Researcher: Let's work through a nanobody against a rhodanese domain-containing protein from Bacteria. Residues are numbered sequentially along each chain.

Target sequence: MGLKELFSPIPNISAADAKKYAEEHHEGDFVLLDVRQPMEYRHSHIPGAKLIPLPELFERVNELDLKKPVLVY

Starting nanobody: QVKLEESGGGSVQTGGSLRLTCAASGRTFDINMMGWFRQAPGKEREFVSGIDKGGNVLGYADSVKGRFTISRDNAKNTVDLQMNSLKPEDTAIYYCAALVFRGIGALVQMTLYWGQGTQVTVSS

Co-folded model of the target and the binder:
């Protein structure tokens, strides 16, 4: 991902921290969003995560329930 | 807290050009992604193009590739869509959209703002 550290395109956390959060919170209270590449998702991902690679997020934003906060990894 | 205003729409003949501008005001530093969607009569709103805060183009709809160019001016808080070689199929209301991210602890609140839309009409 061609992220420029100066722009921090979306607040996110590690996959390990996201898994811990998901284990500690009710799954209906947030959207679990994986913004990594499809190959990374296929190798390993948190069950229940929605995959939208970051470059596709704007185009595909309507696939998300934006009434809920989003856990991004 | 973000307001979007489109300009530059209008009527042109097939083969013509138009330049749309979306001006953002309010909390513009919070805008991470901006771009354009369009809705033709009787059709669903569709993605046209987007651009992020760093100036990276987030893609173009297949129907507009090679004819439309998106650009962003962070100093002016504007995003432009240069539309060349226009076709009757490009006739639509063009909406500016902005996606804002706000961190809330470990979570992100994502907010999608829309402009009012500007009509583009391409005649034969």
């Amino acid at each position: 991902m061609g992220l420029k550290e100066l722009f921090s395109p979306i607040p996110n956390i590690s996959a390990a921290d996201a898994k811990k959060y998901a284990e500690e919170h009710h799954e209906g209270d947030f959207v679990l969003l994986d913004v990594r590449q499809p190959m990374e998702y296929r190798h390993s991902h948190i069950p229940g995560a929605k995959l939208i690679p970051l470059p596709e997020l704007f185009e595909r934003v309507n696939e998300l329930d934006l009434k809920k906060p989003v856990l991004v990894y | 807290q973000v307001k979007l205003e489109e300009s530059g729409g209008g009527s042109v003949q097939t083969g013509g050009s138009l330049r749309l501008t979306c001006a953002a005001s309010g909390r513009t530093f919070d805008i991470n992604m901006m771009g354009w969607f369009r809705q033709a009569p009787g059709k669903e709103r569709e993605f046209v193009s987007g651009i992020d805060k760093g100036g990276n183009v987030l893609g173009y709809a297949d129907s507009v590739k090679g004819r439309f160019t998106i650009s962003r001016d962070n100093a002016k808080n504007t995003v432009d869509l240069q539309m060349n070689s226009l076709k009757p199929e490009d006739t639509a209301i063009y909406y500016c959209a902005a996606l804002v991210f706000r961190g809330i602890g470990a979570l992100v609140q994502m907010t999608l703002y829309w402009g009012q839309g500007t009509q583009v009409t391409v005649s034969s």

How does the starting design sit?

Modeller: Bear in mind that every structure and every binding outcome we discuss is calculated, not measured. In the model, the nanobody covers a mostly greasy surface. The target's Phe58 is a hub, touched by the binder's Met33 in CDR1, Phe37 and Phe47 in the framework, Leu58 in CDR2, and Ala97 and Leu99 in CDR3. Further along CDR3, Phe101 meets the target's Pro9, Ile10, Pro11 and Leu57, while Leu107 reaches Tyr21, Pro69, Val70 and Leu71. Val108 touches Pro11 and Val72 and pairs backbone to backbone with the target's Val70. Met110 rests on Leu66 and Val70, and Leu112 on Val61. Two side chains hydrogen-bond to the target's backbone: Asn32 at Pro9 and Gln109 at Leu66.

Researcher: For the first trial, evaluate how four mutations together affect this binder compared with the parent: glycine 35 to glutamate in CDR1, leucine 58 to tyrosine in CDR2, and leucine 99 to glycine and valine 108 to proline in CDR3.

Modeller: It is predicted to underperform the parent by a wide margin, so the parent stays. The model no longer places the binder dependably, so there are no new contacts to read. In the parent, Leu58 and Leu99 both cover the target's Phe58, and Val108 pairs with the Val70 backbone. A likely factor is proline, which is poorly suited to backbone pairing, but the four changes can't be separated.

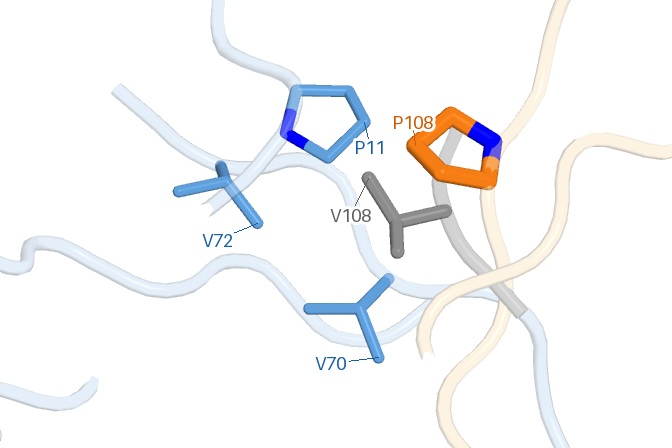
Valine 108 to proline laid onto the starting pose, with the old side chain in gray, the new one in orange and the target's Pro11, Val70 and Val72 in blue. Dashes in these pictures mark polar contacts in a single prediction; the description keeps to bonds found in a majority of the models.

Researcher: Next trial: methionine 33 to valine, glycine 35 to tyrosine, leucine 99 to isoleucine and valine 108 to isoleucine. Might this variant be expected to bind the target more poorly?

Modeller: Yes, much poorer binding is expected, and the parent is kept. Again there is no trustworthy pose. Met33 and Leu99 touch the target's Phe58 in the parent, and Gly35 sits only at its edge. Three of the mutations swap one greasy side chain for another, whereas tyrosine 35 puts a large ring where there was no side chain. Crowding there is a reasonable suspicion, not a finding.

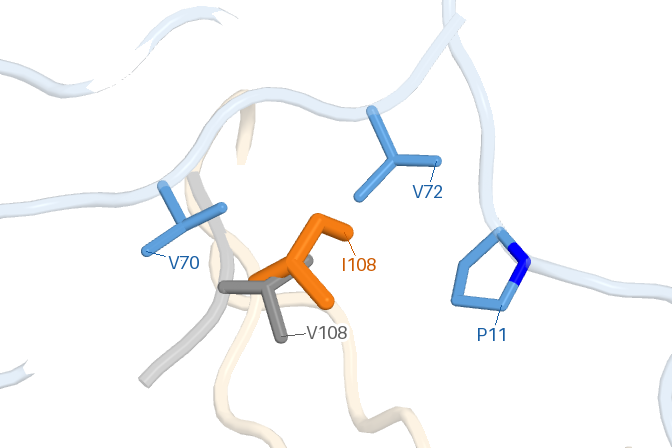
Valine 108 to isoleucine, shown with the target's Pro11, Val70 and Val72.

Researcher: If we introduced lysine 53 to arginine in CDR2 and leucine 99 to isoleucine in CDR3, should we expect the binder to improve?

Modeller: No, the model expects a steep decline, so the parent is unchanged. Residue 53 has no lasting contact with the target before or after. Isoleucine 99 still touches the target's Phe58 but exchanges Val61 for Leu57. The whole binder shifts: Leu58 leaves Phe58, Ala106 leaves Tyr21 and Leu107 leaves Pro69, while Met33 and Phe101 pick up Leu54. Those losses may outweigh the gains, though the contacts don't show which mutation moves the pose.

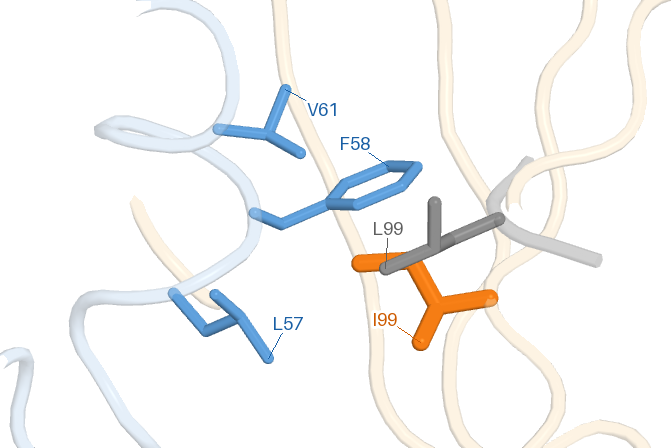
Leucine 99 to isoleucine, shown with the target's Leu57, Phe58 and Val61.

Researcher: Quick question: does glycine 35 to asparagine, together with leucine 99 to tryptophan, make the binder bind the target better?

Modeller: No, it is predicted to bind far worse, and the parent holds. Locally it looks richer: asparagine 35 now rests on the target's Phe58, and tryptophan 99 touches Leu57, Phe58 and Val61. But the pose shifts, and Ala97 loses Phe58, Ala106 loses Tyr21 and Leu107 loses Pro69. The added bulk probably forces that shift, so more contact at one spot costs contact elsewhere.

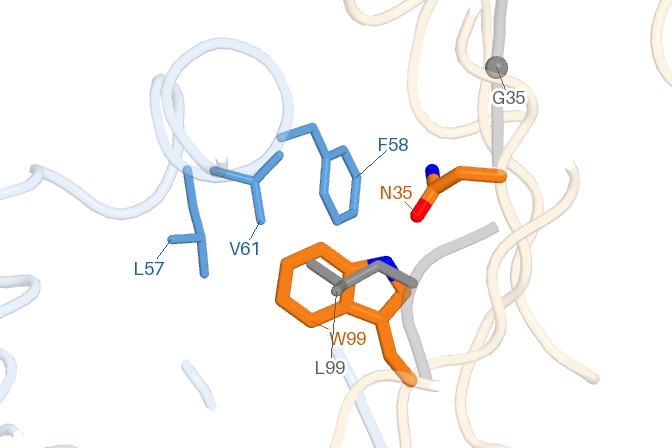
Leucine 99 to tryptophan and glycine 35 to asparagine, shown with the target's Leu57, Phe58 and Val61.

Researcher: Evaluate how this trial compares with the parent: asparagine 32 to threonine and methionine 34 to isoleucine in CDR1, leucine 58 to alanine in CDR2, and leucine 112 to isoleucine in CDR3.

Modeller: It is predicted to fall far short of the parent, which stays. Threonine 32 loses the hydrogen bond to the Pro9 backbone. Alanine 58 no longer covers the target's Phe58 and only grazes Pro55. Isoleucine 112 moves from Val61 to Leu66, and Leu99 also lets go of Val61. Residue 34 is marginal either way. The likeliest reason is lost greasy cover together with a lost polar anchor, with no way to rank the two.

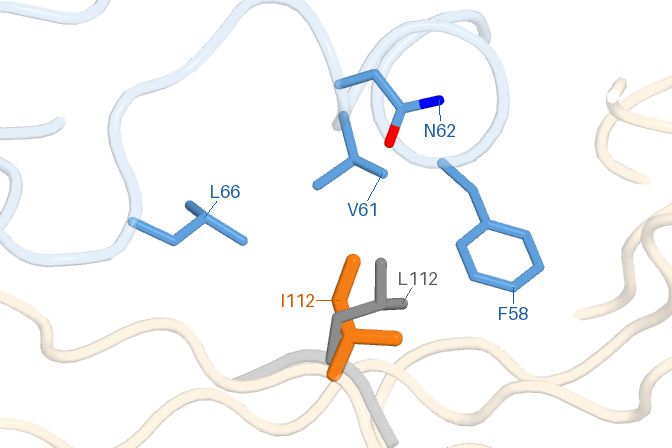
Leucine 112 to isoleucine, shown with the target's Phe58, Val61, Asn62 and Leu66.

Researcher: Now glycine 54 to isoleucine in CDR2 with leucine 112 to phenylalanine in CDR3. Might that variant be expected to bind more poorly?

Modeller: No, predicted binding is about the same, and without a gain the parent remains. Phenylalanine 112 keeps the target's Val61 and adds Phe58, but Ala97 gives up its own contact with Phe58. Isoleucine 54 finds no lasting partner, where glycine had only brushed Phe7. The gain and the loss on Phe58 may simply cancel.

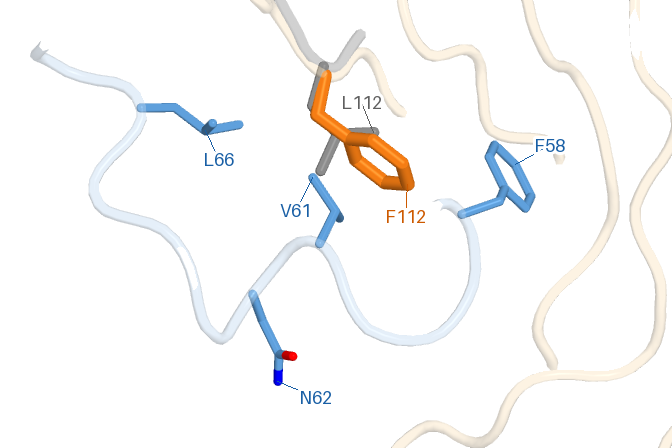
Leucine 112 to phenylalanine, shown with the target's Phe58, Val61, Asn62 and Leu66.

Researcher: If we introduced leucine 107 to valine and leucine 112 to alanine, both in CDR3, should we expect the binder to improve?

Modeller: No, a decline is predicted, and the parent carries on. Valine 107 still touches the same four target residues: Tyr21, Pro69, Val70 and Leu71. Alanine 112 loses Val61 and only skims Leu66. Both side chains are smaller, so thinner greasy contact is the probable cause, most visibly at 112.

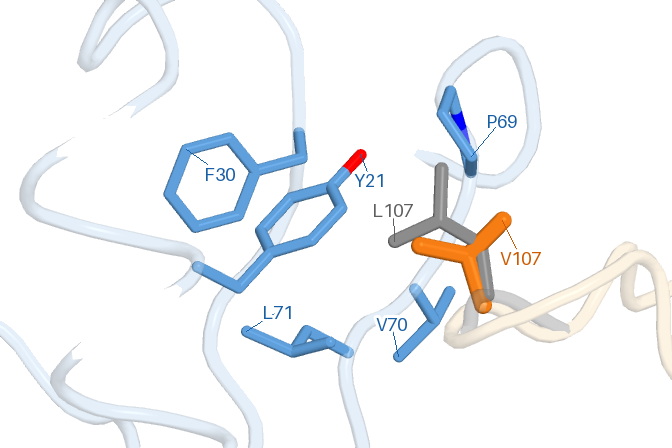
Leucine 107 to valine, shown with the target's Tyr21, Phe30, Pro69, Val70 and Leu71.

Researcher: Quick question: do alanine 97 to arginine and methionine 110 to phenylalanine, both in CDR3, make the binder bind better?

Modeller: Yes, predicted binding goes up, and both mutations carry forward into a new parent. Arginine 97 stays against the target's Phe58 and adds a hydrogen bond to that residue's backbone. Phenylalanine 110 expands from Leu66 and Val70 to a pocket that also includes Ile10, Leu33, Leu57, Val61, Leu64 and Val72. Leu112 gains Leu66 as well. A large aromatic ring plausibly suits so greasy a pocket, but the two mutations arrive together, so neither earns the credit alone.

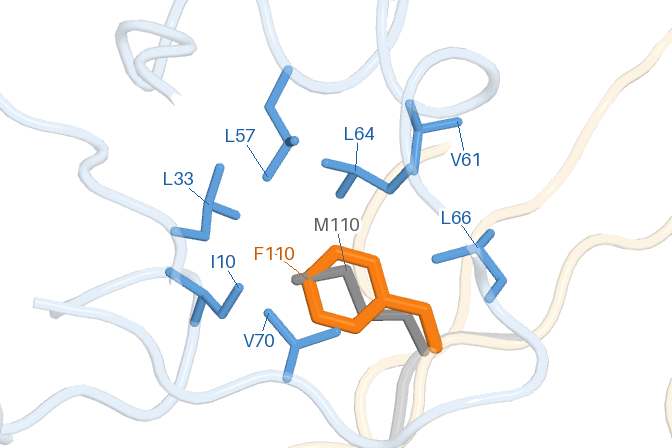
Methionine 110 to phenylalanine, shown with the target's Ile10, Leu33, Leu57, Val61, Leu64, Leu66 and Val70.

Researcher: On that new parent, evaluate the effect of glycine 35 to aspartate with valine 108 to proline.

Modeller: It is predicted to underperform the parent heavily, so the parent stands. The model finds no reliable placement. What is at risk is Val108's contact with the target's Pro11 and Val72 and its backbone pairing with Val70. Proline's poor fit to such pairing is again a likely contributor, while aspartate would bring a charge close to the greasy Phe58.

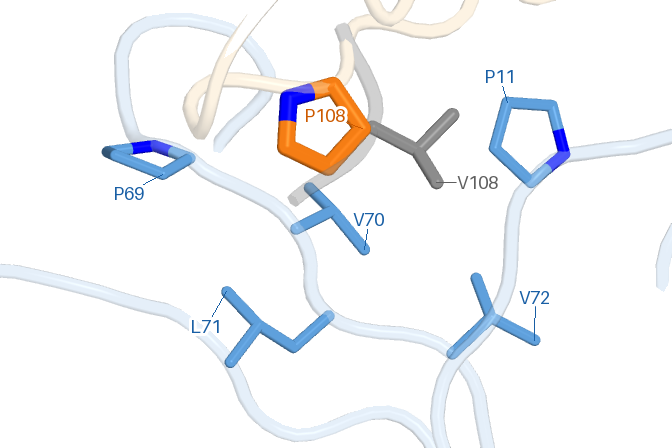
Valine 108 to proline, shown with the target's Pro11, Pro69, Val70, Leu71 and Val72.

Researcher: Might leucine 58 to glycine in CDR2, with alanine 106 to asparagine in CDR3, be expected to bind the target more poorly?

Modeller: Yes, poorer binding is expected, and the parent is retained. Glycine 58 drops the target's Phe58 and just grazes Pro55. Asparagine 106 leaves Tyr21 for faint touches on Ile13 and Leu71. Arg97 gains a hydrogen bond to the target's Asn62, but that apparently doesn't compensate for the greasy contact given up.

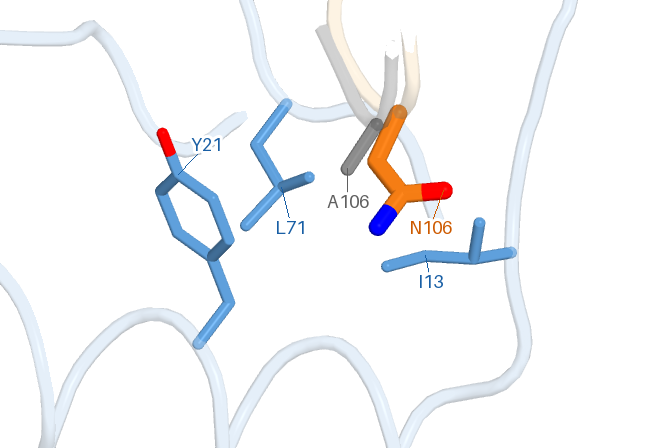
Alanine 106 to asparagine, shown with the target's Ile13, Tyr21 and Leu71.

Researcher: If we introduced phenylalanine 101 to leucine and leucine 112 to methionine, both in CDR3, should we expect an improvement?

Modeller: No, no meaningful change is predicted, so the parent doesn't move. Leucine 101 keeps the target's Ile10, gains Pro11, and loses Pro9 and Leu57. Methionine 112 holds the same two partners, Val61 and Leu66. Both positions stay greasy, which probably explains the even result.

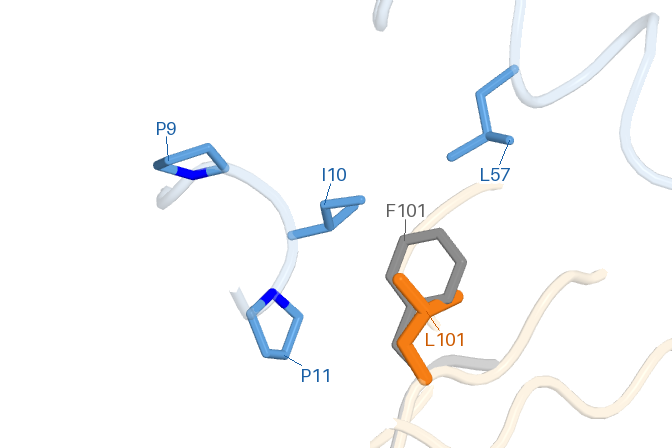
Phenylalanine 101 to leucine, shown with the target's Pro9, Ile10, Pro11 and Leu57.

Researcher: Quick question: does the set of glycine 35 to serine, leucine 58 to tyrosine, valine 108 to threonine and glutamine 109 to arginine make the binder bind better?

Modeller: No, it is predicted to bind worse, and the parent is kept. Tyrosine 58 actually gains here: it keeps the target's Phe58, adds Phe7 and hydrogen-bonds to the Ser8 backbone. Threonine 108 keeps the backbone pairing with Val70 but loses Pro11 and Val72. Arginine 109 loses the hydrogen bond to the Leu66 backbone and lies near the target's Lys67 and Lys68, where like charges should repel. Phe37 and Arg97 also come off Phe58. The repulsion is a plausible part of the loss, not an isolated cause.

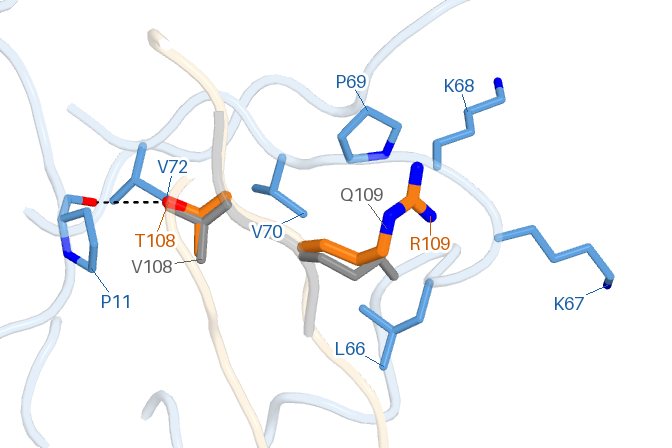
Valine 108 to threonine and glutamine 109 to arginine, shown with the target's Pro11, Leu66, Lys67, Lys68, Pro69, Val70 and Val72.

Researcher: Evaluate this trial against the parent: valine 57 to isoleucine in CDR2, and arginine 97 to alanine, phenylalanine 101 to methionine and phenylalanine 110 to methionine in CDR3.

Modeller: It is predicted to match the parent, which therefore stays. Alanine 97 loses the hydrogen bond to Phe58's backbone but still touches that residue. Methionine 110 shrinks back to Leu66 and Val70, and methionine 101 touches Ile10 and Pro11. Residue 57 has no steady contact either way. This undoes both earlier gains at 97 and 110 without a predicted penalty, and the contacts don't explain why. Perhaps the other two mutations compensate.

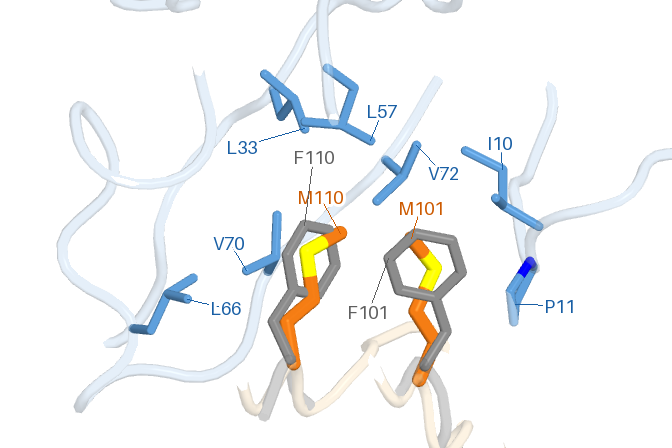
Phenylalanine 110 to methionine and phenylalanine 101 to methionine, shown with the target's Ile10, Pro11, Leu33, Leu57, Leu66, Val70 and Val72.

Researcher: Might leucine 99 to isoleucine with phenylalanine 101 to methionine be expected to bind the target more poorly?

Modeller: No, it is predicted to bind better, and both mutations join the parent. Isoleucine 99 keeps the target's Phe58 and Val61, and methionine 101 touches Ile10 and Pro11. Met33 gains Leu57, while Asp52 and Lys53 reach Pro9. Against that, Arg97 and Gln109 lose their hydrogen bonds to the target's backbone, and Leu107 loses Val70. The tally is mixed and doesn't clearly account for the gain.

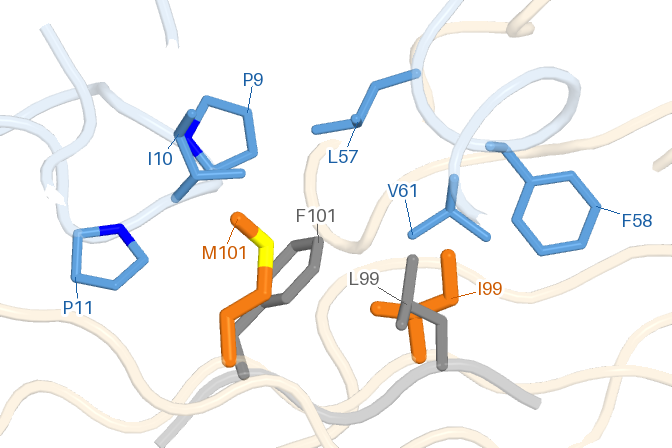
Phenylalanine 101 to methionine and leucine 99 to isoleucine, shown with the target's Pro9, Ile10, Pro11, Leu57, Phe58 and Val61.

Researcher: If we introduced methionine 33 to leucine, glycine 35 to aspartate, arginine 97 to phenylalanine and leucine 107 to isoleucine, should we expect the binder to improve?

Modeller: No, a severe decline is predicted, and the parent stays. No dependable pose emerges. In the parent, Met33 touches the target's Leu57 and Phe58, Arg97 touches Phe58 and hydrogen-bonds to Asn62, and Leu107 covers Tyr21, Pro69 and Leu71. Phenylalanine 97 can't replace arginine's charge or polar reach, and aspartate 35 again sets a charge near Phe58. Either could contribute.

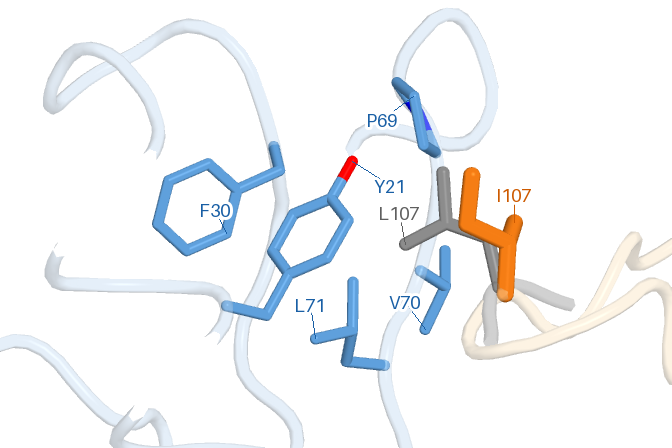
Leucine 107 to isoleucine, shown with the target's Tyr21, Phe30, Pro69, Val70 and Leu71.

Researcher: Quick question: do aspartate 52 to glycine, glycine 54 to methionine and valine 57 to isoleucine in CDR2, with glycine 103 to tryptophan in CDR3, make the binder bind better?

Modeller: Yes, predicted binding goes up, and all four mutations carry forward. Tryptophan 103 turns a faint touch on the target's Pro11 into contact with Lys4, Pro11, Asn12 and Ile13. Methionine 54 takes up Pro9 as glycine 52 and Lys53 let it go. Asn32 adds Ile10, Leu107 regains Val70, and Gln109 regains its hydrogen bond to the Leu66 backbone. Isoleucine 57 still has no steady contact. The new greasy surface at 103 and 54 is the likely help, though the set isn't separated.

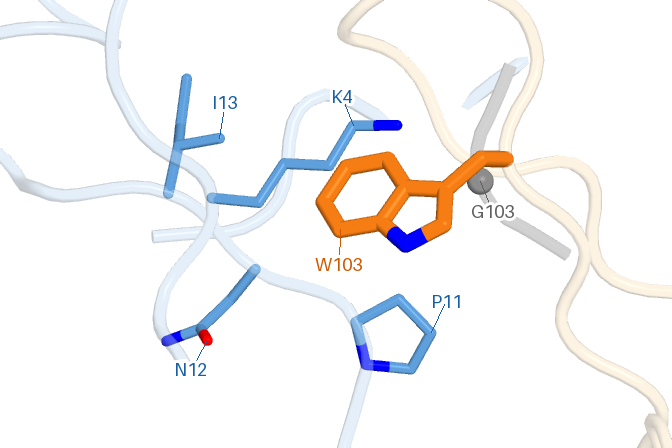
Glycine 103 to tryptophan, shown with the target's Lys4, Pro11, Asn12 and Ile13.

Researcher: So where does that leave us?

Modeller: That last variant is the overall best, predicted to bind far better than the starting design, with a confident modelled interface.

Final design: QVKLEESGGGSVQTGGSLRLTCAASGRTFDINMMGWFRQAPGKEREFVSGIGKMGNILGYADSVKGRFTISRDNAKNTVDLQMNSLKPEDTAIYYCRAIVMRWIGALVQFTLYWGQGTQVTVSS

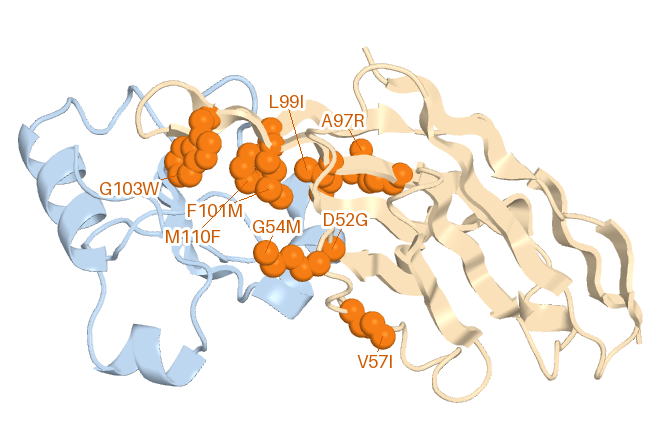
The whole final complex, target in pale blue and binder in pale orange, with the side chains that differ from the start as orange spheres.

Researcher: What does this target want from a binder?

Modeller: The predictions favor broad greasy cover centred on the target's Phe58. Met33, Phe37, Phe47, Leu58 and residue 99 supply it. Keep leucine at 58: the sets with alanine, glycine or tyrosine there all lose. At 99, isoleucine appears in both losing and winning sets, so its value depends on its surroundings, while glycine and tryptophan appear only in losing ones.

In the rest of CDR3, 101 accepts leucine or methionine, and 110 takes phenylalanine or methionine. Position 112 favors a sizeable greasy side chain: phenylalanine and methionine hold even, while alanine and isoleucine sit in losing sets. Leucine is the safer choice at 107, and tryptophan at 103 with methionine at 54 looks useful near the target's Pro9 to Ile13 stretch.

Polar groups work best at particular spots: Asn32 and Gln109 reaching the target's backbone, and perhaps Arg97 near Phe58 and Asn62, though alanine there once did as well in a changed background.

Avoid replacing Gly35, since every set that does so loses. Leave Val108 alone too, especially from proline, and keep positive charge at 109 away from the target's lysines. Most of these mutations were tried in company, so treat each lesson as a lead to test singly.